This site on a DUF6950 family protein from the Rhizobium/Agrobacterium group poses a mixed chemical problem: hydrophobic strand residues lie among acidic and basic side chains. A binder must cover the greasy surface while accommodating both charges.

Target: MMCIEGALRAYVEAAEKQPVVWGESDCSAWAAKWVGAFHGRKLSVPHWRSQVEARQLIAEAGSLAALWTKVLSEYGLQQRYGAPEAGDVGIIETQVAGQVGVIFIHDALVVWRGEPAGARFLRPHPKAIVKVWALI

Starting nanobody: QVQLVESGGGLVQAGGSLRLSCAASGITLGGLPLAWYRQDPGKQRALVARIVDSRFTNYDDSVKGRFTISRDNAKNTVHLQMNSLKPEDTAVYYCNAQDDYYGLEYWGQGTQVTVSS

Predicted complex (target, then binder):
């Protein structure tokens, strides 16, 4: 059966063997490709090839959340104000890395791409959830 | 003080089984991704199995179908059932807990698994 949770599980499994590459499979690039693959249409995103370039883009936008807001609003995703749903994408605030981009799974569990490789999981405190966009 | 303590390692003949256990103190494992890593002499630690919850588990290809990772949140433990062991499974095995929200990672001291031919 094809469903969001099944597609997401396959997407996460594919990432487990892949290194994190800035601009290709970092937390923002990976989440953007998830949205694009699900809808069959690529997101129009700025390009970066390093952490330094990513930080400059974020600084220009004001925050990671602001950058994602610009990209996802142009794509046509709506912000979700209630509880996140499986496949949604969003921004959480972490204590060490600041804002990071994630994909929501279930029970507020999130998955993201952090160095060095594979998929990383966490369950953010509700207050750490900065912004959520509905996949559908 | 956080401590992860592995047990259950040892010497076993090829084709045999071992059950590794990891007990935590000073931290509640529930809600955290848990894993077993292995280390061969002169190499970096490599992921063997990870469990986030019952719906999300991951295994290295070399152990799929032979090893099973499980967690017992009530006992604050994580386990690795190792079946159909091969000499290539010989390594030091480490228990790991990851808390990316705080940027913290916890490791046990390791337990030796030796599989004789």
């Amino acid at each position: 059966m094809m469903c969001i949770e099944g597609a997401l599980r396959a997407y996460v499994e594919a990432a487990e063997k892949q290194p994190v590459v800035w601009g290709e499979s970092d937390c923002s690039a990976w989440a953007a490709k998830w949205v694009g693959a699900f809808h069959g249409r690529k997101l129009s995103v700025p390009h970066w090839r390093s952490q330094v370039e990513a930080r400059q883009l974020i600084a220009e936008a004001g925050s990671l959340a602001a950058l994602w807001t610009k990209v996802l609003s142009e794509y046509g995703l709506q912000q979700r104000y209630g509880a996140p749903e499986a496949g949604d994408v969003g921004i959480i605030e972490t204590q060490v890395a600041g804002q990071v981009g994630v994909i929501f799974i279930h029970d507020a569990l999130v998955v993201w791409r952090g160095e060095p490789a594979g998929a990383r999981f966490l369950r953010p405190h509700p207050k750490a959830i900065v912004k959520v966009w509905a996949l559908i | 003080q956080v401590q992860l303590v592995e047990s259950g390692g040892g010497l076993v003949q090829a084709g045999g089984s071992l059950r590794l256990s990891c007990a935590a103190s000073g931290i509640t494992l529930g809600g955290l991704p848990l894993a077993w890593y292995r280390q061969d002499p002169g190499k970096q630690r490599a992921l063997v199995a990870r469990i986030v919850d019952s719906r999300f588990t991951n295994y290295d290809d070399s152990v799929k179908g032979r090893f099973t990772i499980s967690r017992d949140n009530a006992k604050n433990t994580v386990h690795l059932q190792m079946n159909s062991l091969k000499p290539e499974d010989t390594a030091v095995y480490y228990c790991n807990a990851q808390d990316d929200y705080y940027g913290l990672e916890y490791w046990g001291q390791g337990t030796q698994v030796t599989v004789s031919s």

Nothing here is measured; all structures and outcomes are computational predictions. Numbering runs sequentially along each chain, not by an antibody scheme. Each mutant carries swaps in the parent, the best nanobody so far, whose binding loops are called CDR1, CDR2 and CDR3.

## Mutant 1

Problem: Does leucine in place of Phe56 gain or lose affinity compared with the parent?

Solution: Neither; predicted affinity is conserved, and the parent stays. This CDR2 ring lies against target Arg9, Val12, Ile105 and Phe121, while leucine reaches only Phe121. A new salt bridge from binder Asp53 to target Arg123 may compensate.

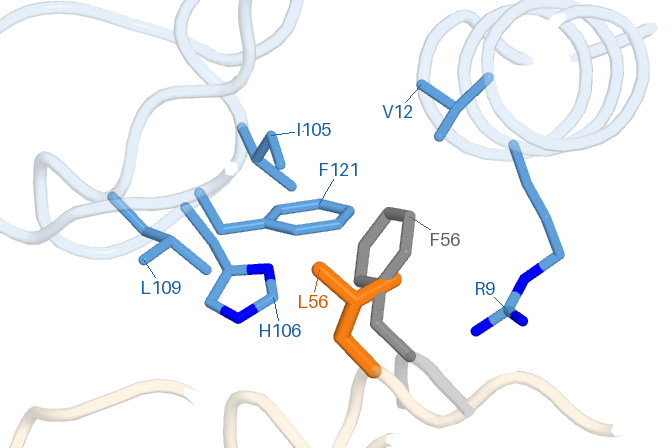
Leucine (orange) in place of Phe56 (gray), with target residues including Val12, Ile105 and Phe121 in blue. Only one of the repeated predictions is pictured each time, with dashes for its possible hydrogen bonds; the description keeps to bonds found in a majority of the models.

## Mutant 2

Problem: Would glutamate in place of Tyr101 make the binder better?

Solution: Probably not; predicted binding looks unchanged, so tyrosine stays. This CDR3 position loses packing with target Thr94, His125 and Ala128 and a backbone hydrogen bond to target Gln95. Gains elsewhere, at target Glu13, Glu16 and Arg123, may offset that.

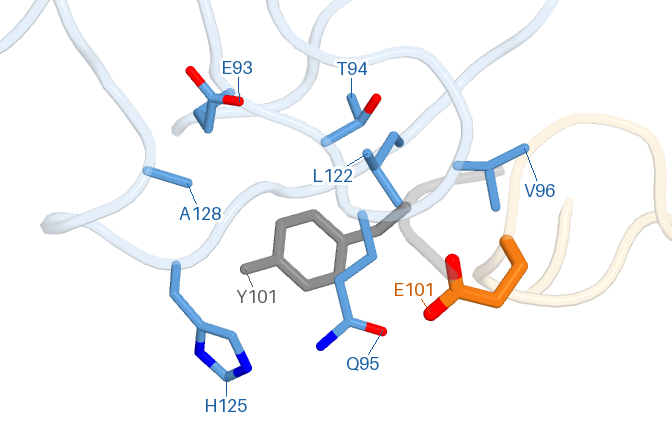
Glutamate in place of Tyr101, near target Thr94, Gln95 and His125.

## Mutant 3

Problem: How does valine in place of Tyr101 affect the thermodynamic favourability of binding?

Solution: It is predicted to go down, with no reliable binding geometry. Since glutamate sheds tyrosine's contacts harmlessly, the trouble may be valine's branching next to the backbone.

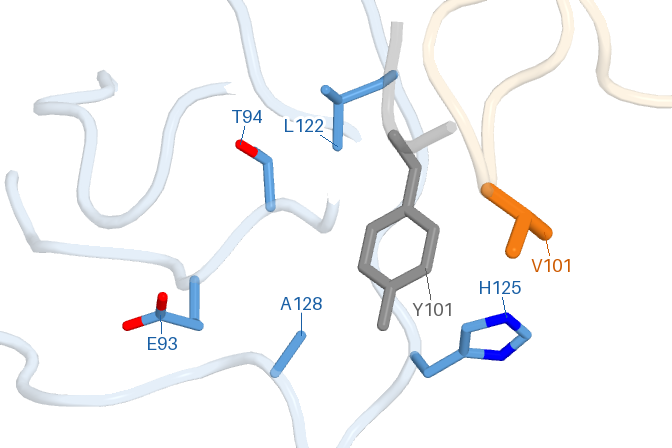
Valine in place of Tyr101, overlaid on the parent's pose near target Thr94 and His125.

## Mutant 4

Problem: Is asparagine in place of Asp53 positive, negative or null for affinity?

Solution: Negative, most likely, and the modelled placement is uncertain. In CDR2, aspartate hydrogen-bonds to target His106. Asparagine is similar in shape but neutral, suggesting that the charge matters.

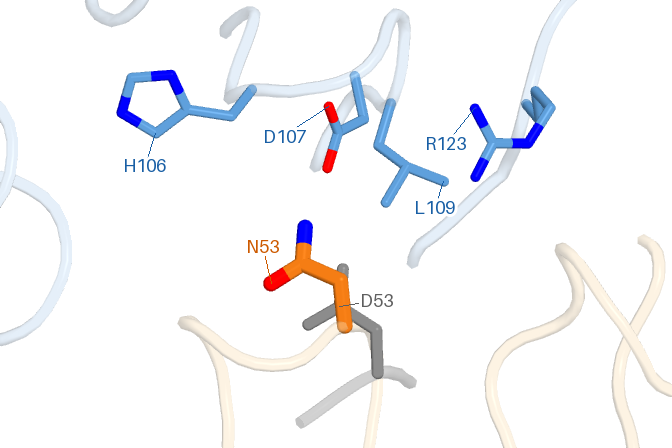
Asparagine in place of Asp53, near target His106 and Arg123.

## Mutant 5

Problem: With leucine in place of Arg50, arginine in place of Val52 and glycine in place of Tyr101, is affinity gained or lost?

Solution: Much predicted affinity is lost, and no clear arrangement emerges. Leucine cannot keep Arg50's salt bridge to target Glu16, arginine brings charge where valine meets target Leu109 and Phe121, and glycine may loosen CDR3. Any could contribute.

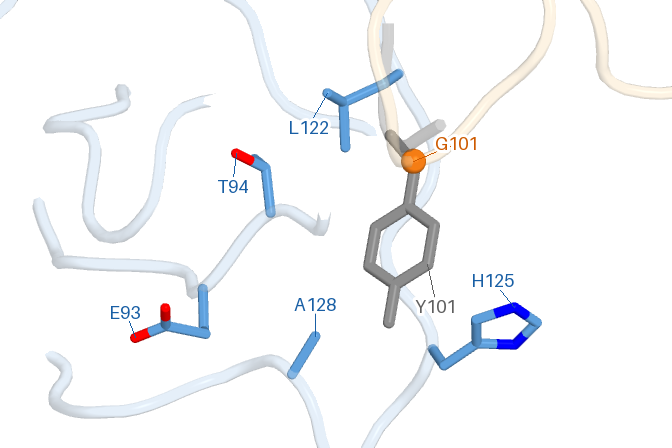
Glycine in place of Tyr101, overlaid on the parent's pose near target Thr94 and His125.

## Mutant 6

Problem: Would valine in place of Arg50, tyrosine in place of Asn58 and isoleucine in place of Tyr101 improve the binder?

Solution: Probably not; predicted binding looks far worse, its geometry unresolved. Valine removes a positive partner for target Glu16, and tyrosine adds bulk where asparagine only grazes that residue. Isoleucine may repeat valine's branching problem at position 101.

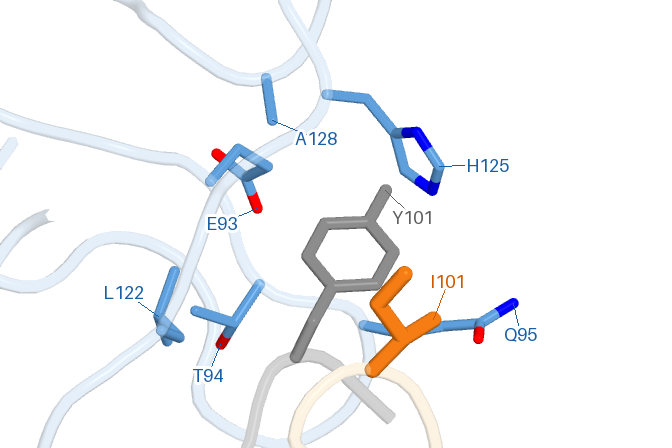
Isoleucine in place of Tyr101, overlaid on the parent's pose near target Gln95 and Leu122.

## Mutant 7

Problem: How does binding favourability respond to serine in place of Pro33, lysine in place of Arg50 and lysine in place of Arg55?

Solution: It goes down in the prediction, without a dependable placement. Pro33, in CDR1, rests on target Phe121, while the arginines pair with target Glu16 and Asp107. Charge is preserved, so proline's packing or arginine's hydrogen-bonding geometry may matter.

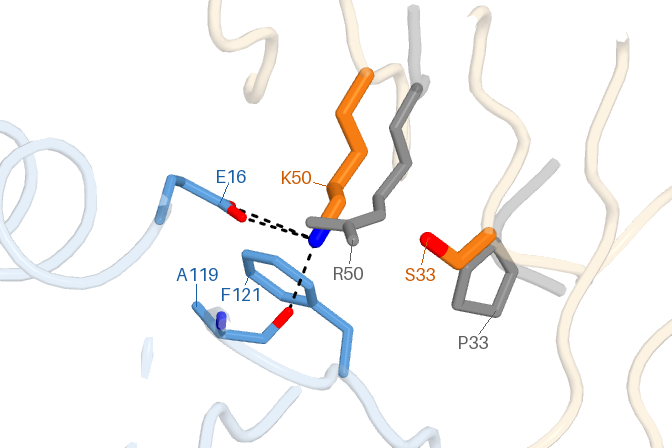
Lysine in place of Arg50 and serine in place of Pro33, near target Glu16, Ala119 and Phe121.

## Mutant 8

Problem: How do proline in place of Arg50, aspartate in place of Asn58 and arginine in place of Asp100 rate for affinity: positive, negative or null?

Solution: Strongly negative, by prediction. The complex is unresolved, but repulsion is plausible: target Glu16 loses its partner and gains an acidic neighbour, while target Arg120 would face arginine instead of Asp100.

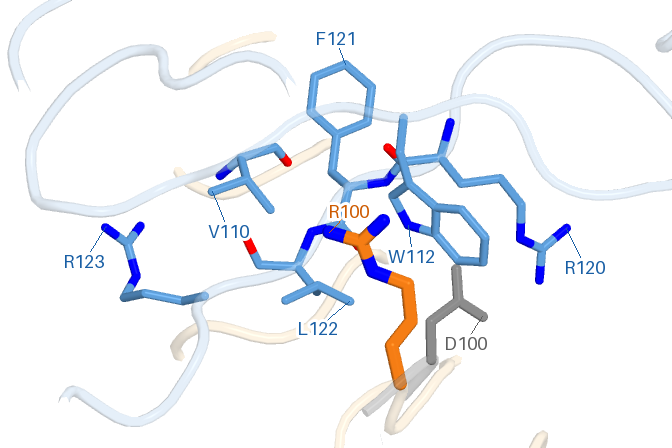
Arginine in place of Asp100, overlaid on the parent's pose near target Trp112 and Arg120.

## Mutant 9

Problem: Does a mutant with leucine in place of Arg50, glutamate in place of Arg55 and aspartate in place of Tyr102 gain or lose affinity?

Solution: It is expected to lose heavily, and cannot be placed reliably. The swaps remove the partners of target Glu16 and Asp107 and the ring against target Gln95. The new glutamate may also repel Asp107.

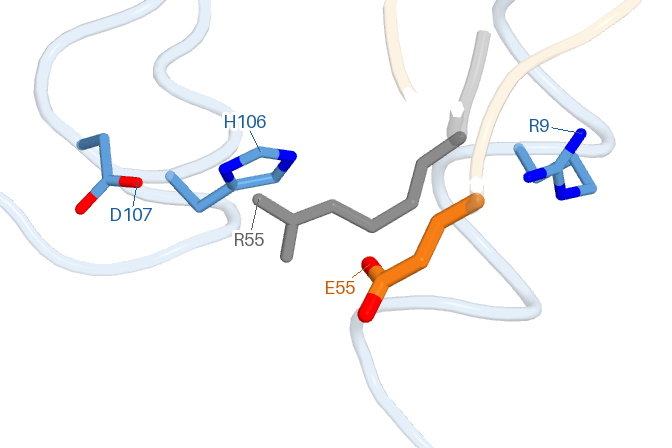
Glutamate in place of Arg55, near target Arg9, His106 and Asp107.

## Mutant 10

Problem: Would arginine in place of Gln98 make the binder better?

Solution: Probably, yes; predicted binding improves, and this becomes the parent. Glutamine merely brushes target Arg120, and arginine puts a like charge beside it, so local contacts do not explain the gain. Elsewhere, binder Asp53 pairs with target Arg123 and binder Tyr101 meets target Leu122, perhaps outweighing binder Arg50's lost hydrogen bond to target Ala119.

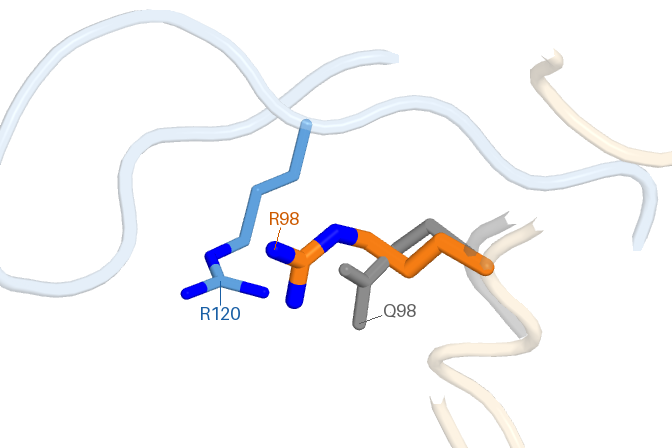
Arginine in place of Gln98, near target Arg120.

## Mutant 11

Problem: How is binding favourability affected by glutamate in place of Arg98 and arginine in place of Tyr102?

Solution: Computed favourability drops steeply, leaving no trustworthy geometry. Glutamate might seem a natural partner for target Arg120, but it displaces the helpful arginine, and the ring against target Gln95 goes too. Their effects cannot be separated.

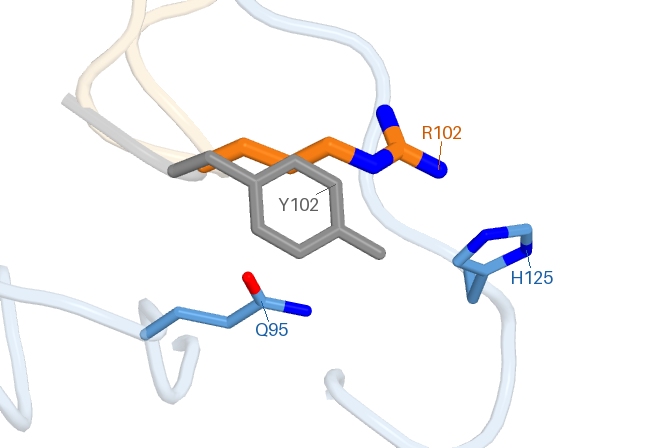
Arginine in place of Tyr102, near target Gln95 and His125.

## Mutant 12

Problem: Are leucine in place of Phe56, glutamate in place of Arg98 and aspartate in place of Gly103 together positive, negative or null?

Solution: Very negative for predicted affinity, with placement uncertain. Leucine alone is tolerated in the starting design, so suspicion falls on losing Arg98 or adding a side chain beside target Val96.

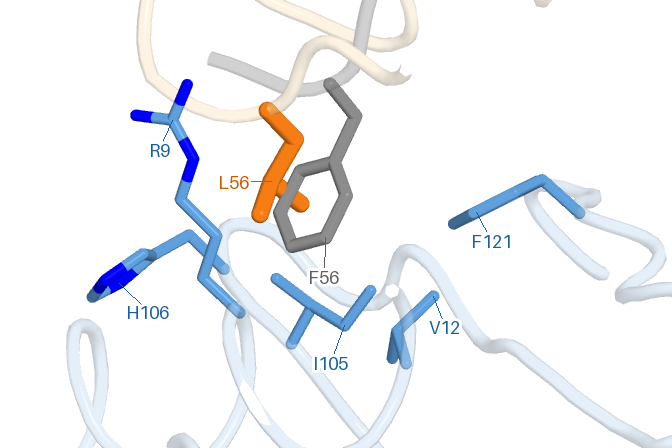
Leucine in place of Phe56, near target Val12, Ile105 and Phe121.

## Mutant 13

Problem: Does proline in place of Gly103 gain or lose affinity?

Solution: It loses a great deal of predicted affinity. Proline packs against target Val96, which glycine only skims, but binder Asp100 and Tyr101 lose contact with target Trp112 and Thr94, respectively. CDR3 may need glycine's backbone freedom.

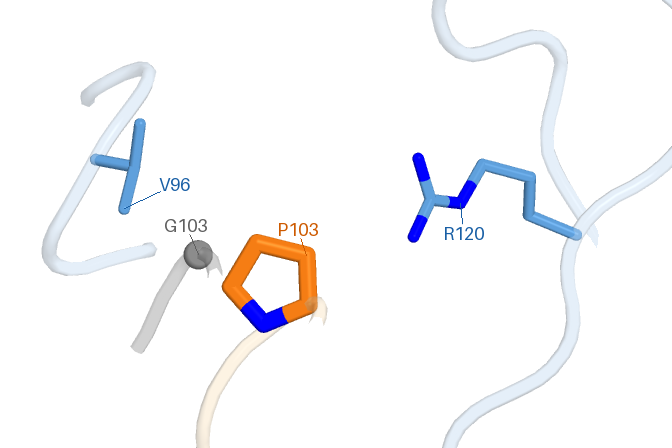
Proline in place of Gly103, near target Val96 and Arg120.

## Mutant 14

Problem: Would glycine in place of Asp53 and lysine in place of Tyr102 improve the binder?

Solution: Probably not; modelled binding looks far worse and has no settled geometry. Glycine cannot reproduce aspartate's bonds to target His106 and Arg123, and lysine replaces the ring against target Gln95. Either could hurt.

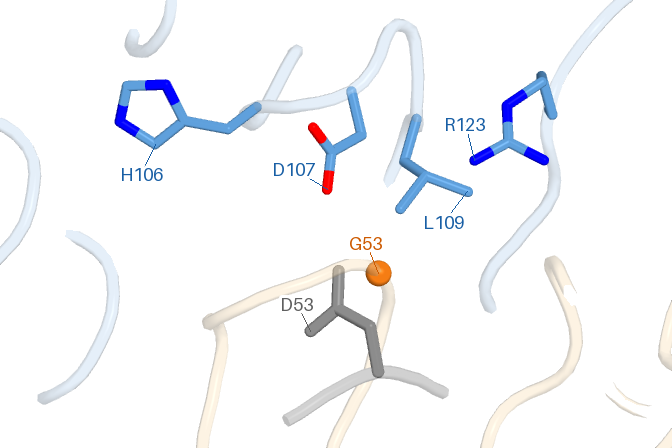
Glycine in place of Asp53, near target His106 and Arg123.

## Mutant 15

Problem: What happens to binding favourability with aspartate in place of Ser54, serine in place of Thr57 and glutamate in place of Tyr101?

Solution: It is predicted to go up, and all three swaps carry forward. Asp54 makes no lasting contact, Ser57 now grazes target Arg9 and Glu13, and Glu101 keeps packing with target Gln95 and Leu122 but loses the backbone hydrogen bond. The benefit may be indirect: binder Leu47, Arg55 and Asn58 gain contacts with target Glu16, Asp107 and Glu13, respectively.

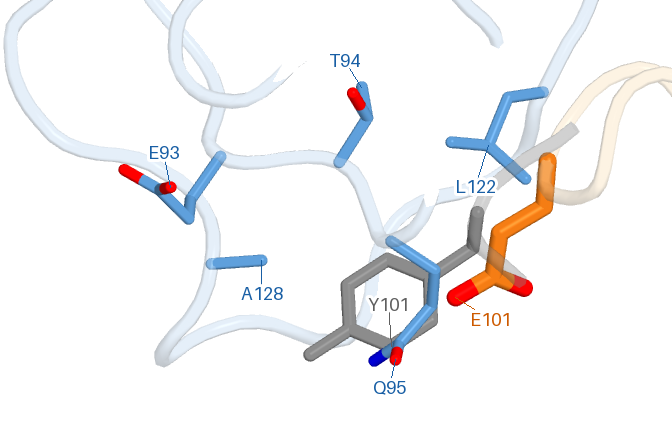
Glutamate in place of Tyr101, near target Gln95 and Leu122.

## Mutant 16

Problem: Do threonine in place of Asn58 and alanine in place of Glu101 rate as positive, negative or null?

Solution: Positive for predicted affinity, making this the parent. Threonine keeps the contact with target Glu13 and adds a hydrogen bond to target Glu16, a plausible but unisolated benefit. Alanine hardly reaches the target, while target Arg120 loses its salt bridge to binder Asp100 and gains packing from binder Arg98.

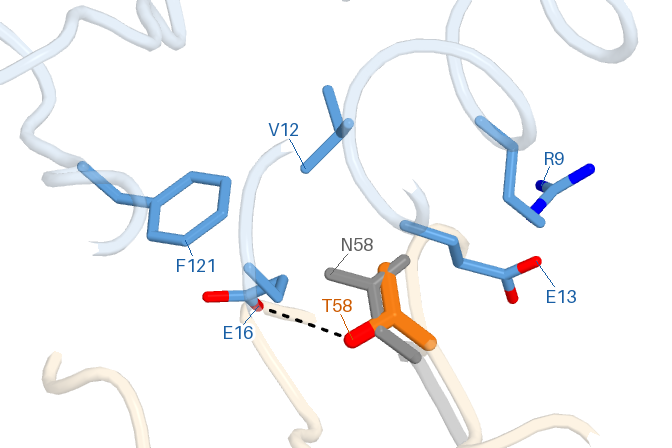
Threonine in place of Asn58, near target Glu13 and Glu16.

## Mutant 17

Problem: Does methionine in place of Tyr102 gain or lose affinity?

Solution: Neither; computed affinity is conserved, and tyrosine stays. Methionine only brushes target Gln95 and Val96, suggesting that tyrosine's closer contact with Gln95 contributes little.

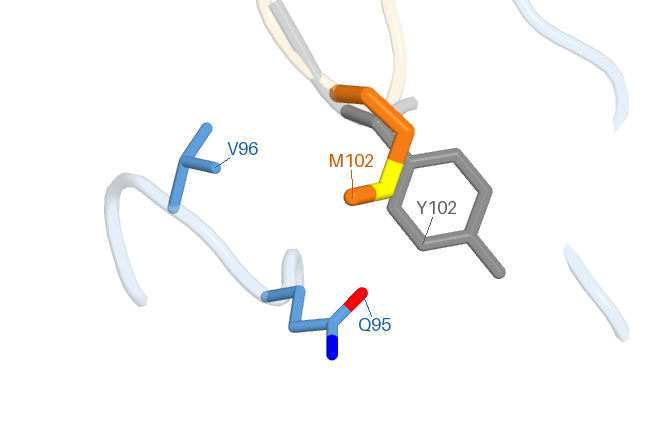
Methionine in place of Tyr102, near target Gln95 and Val96.

## Mutant 18

Problem: Would alanine in place of Val52 and tyrosine in place of Arg98 make the binder better?

Solution: Probably not; predicted binding looks far worse. Alanine still touches target Phe121 but falls short of target Leu109. Tyrosine lies against target Arg120 but lacks arginine's hydrogen bond to the backbone of target Ala119. Either loss may matter.

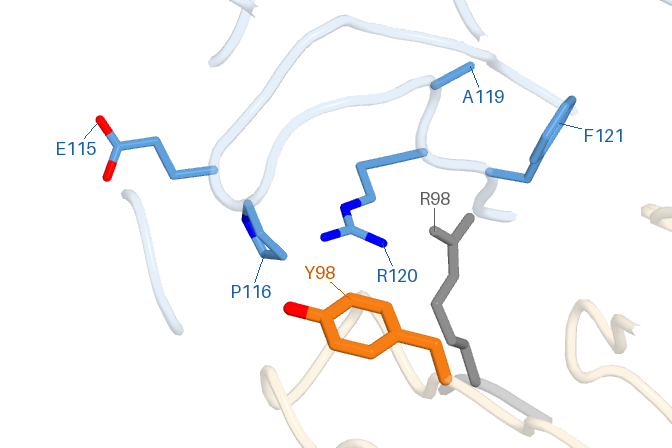
Tyrosine in place of Arg98, near target Ala119 and Arg120.

## What the predictions favour

The best design is mutant 16: QVQLVESGGGLVQAGGSLRLSCAASGITLGGLPLAWYRQDPGKQRALVARIVDDRFSTYDDSVKGRFTISRDNAKNTVHLQMNSLKPEDTAVYYCNARDDAYGLEYWGQGTQVTVSS

It carries aspartate in place of Ser54, serine in place of Thr57, threonine in place of Asn58, arginine in place of Gln98 and alanine in place of Tyr101. Its predicted binding is far better than the starting nanobody's, with a confidently modelled interface.

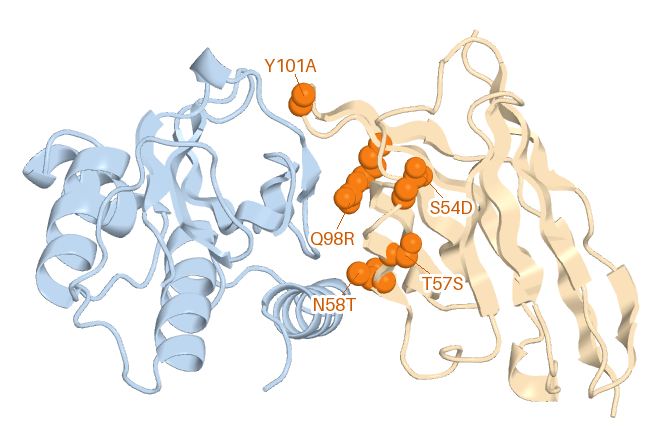
The final complex, with the target pale blue, the binder pale orange and changed side chains as orange spheres.

The predictions favour an interface carried largely by CDR2. Hydrophobic Pro33, Val52 and Phe56 on the binder surround target Phe121, with leucine tolerated at 56. Around them, binder Arg50 pairs with target Glu16, binder Asp53 with target His106 and Arg123, and binder Arg55 with target Glu5 and Asp107, although neither arginine is tested alone. Small polar residues at binder positions 57 and 58 suit the target helix.

In CDR3, the predictions favour arginine at 98, aspartate at 100 and glycine at 103. Position 101 accepts glutamate or alanine, and 102 accepts methionine. They disfavour neutralising Asp53, valine at 101 and proline at 103. On the weaker evidence of combined swaps, they also disfavour replacing Arg50 or Val52, reversing the charge at 55, 98 or 100, and putting a charge at 102.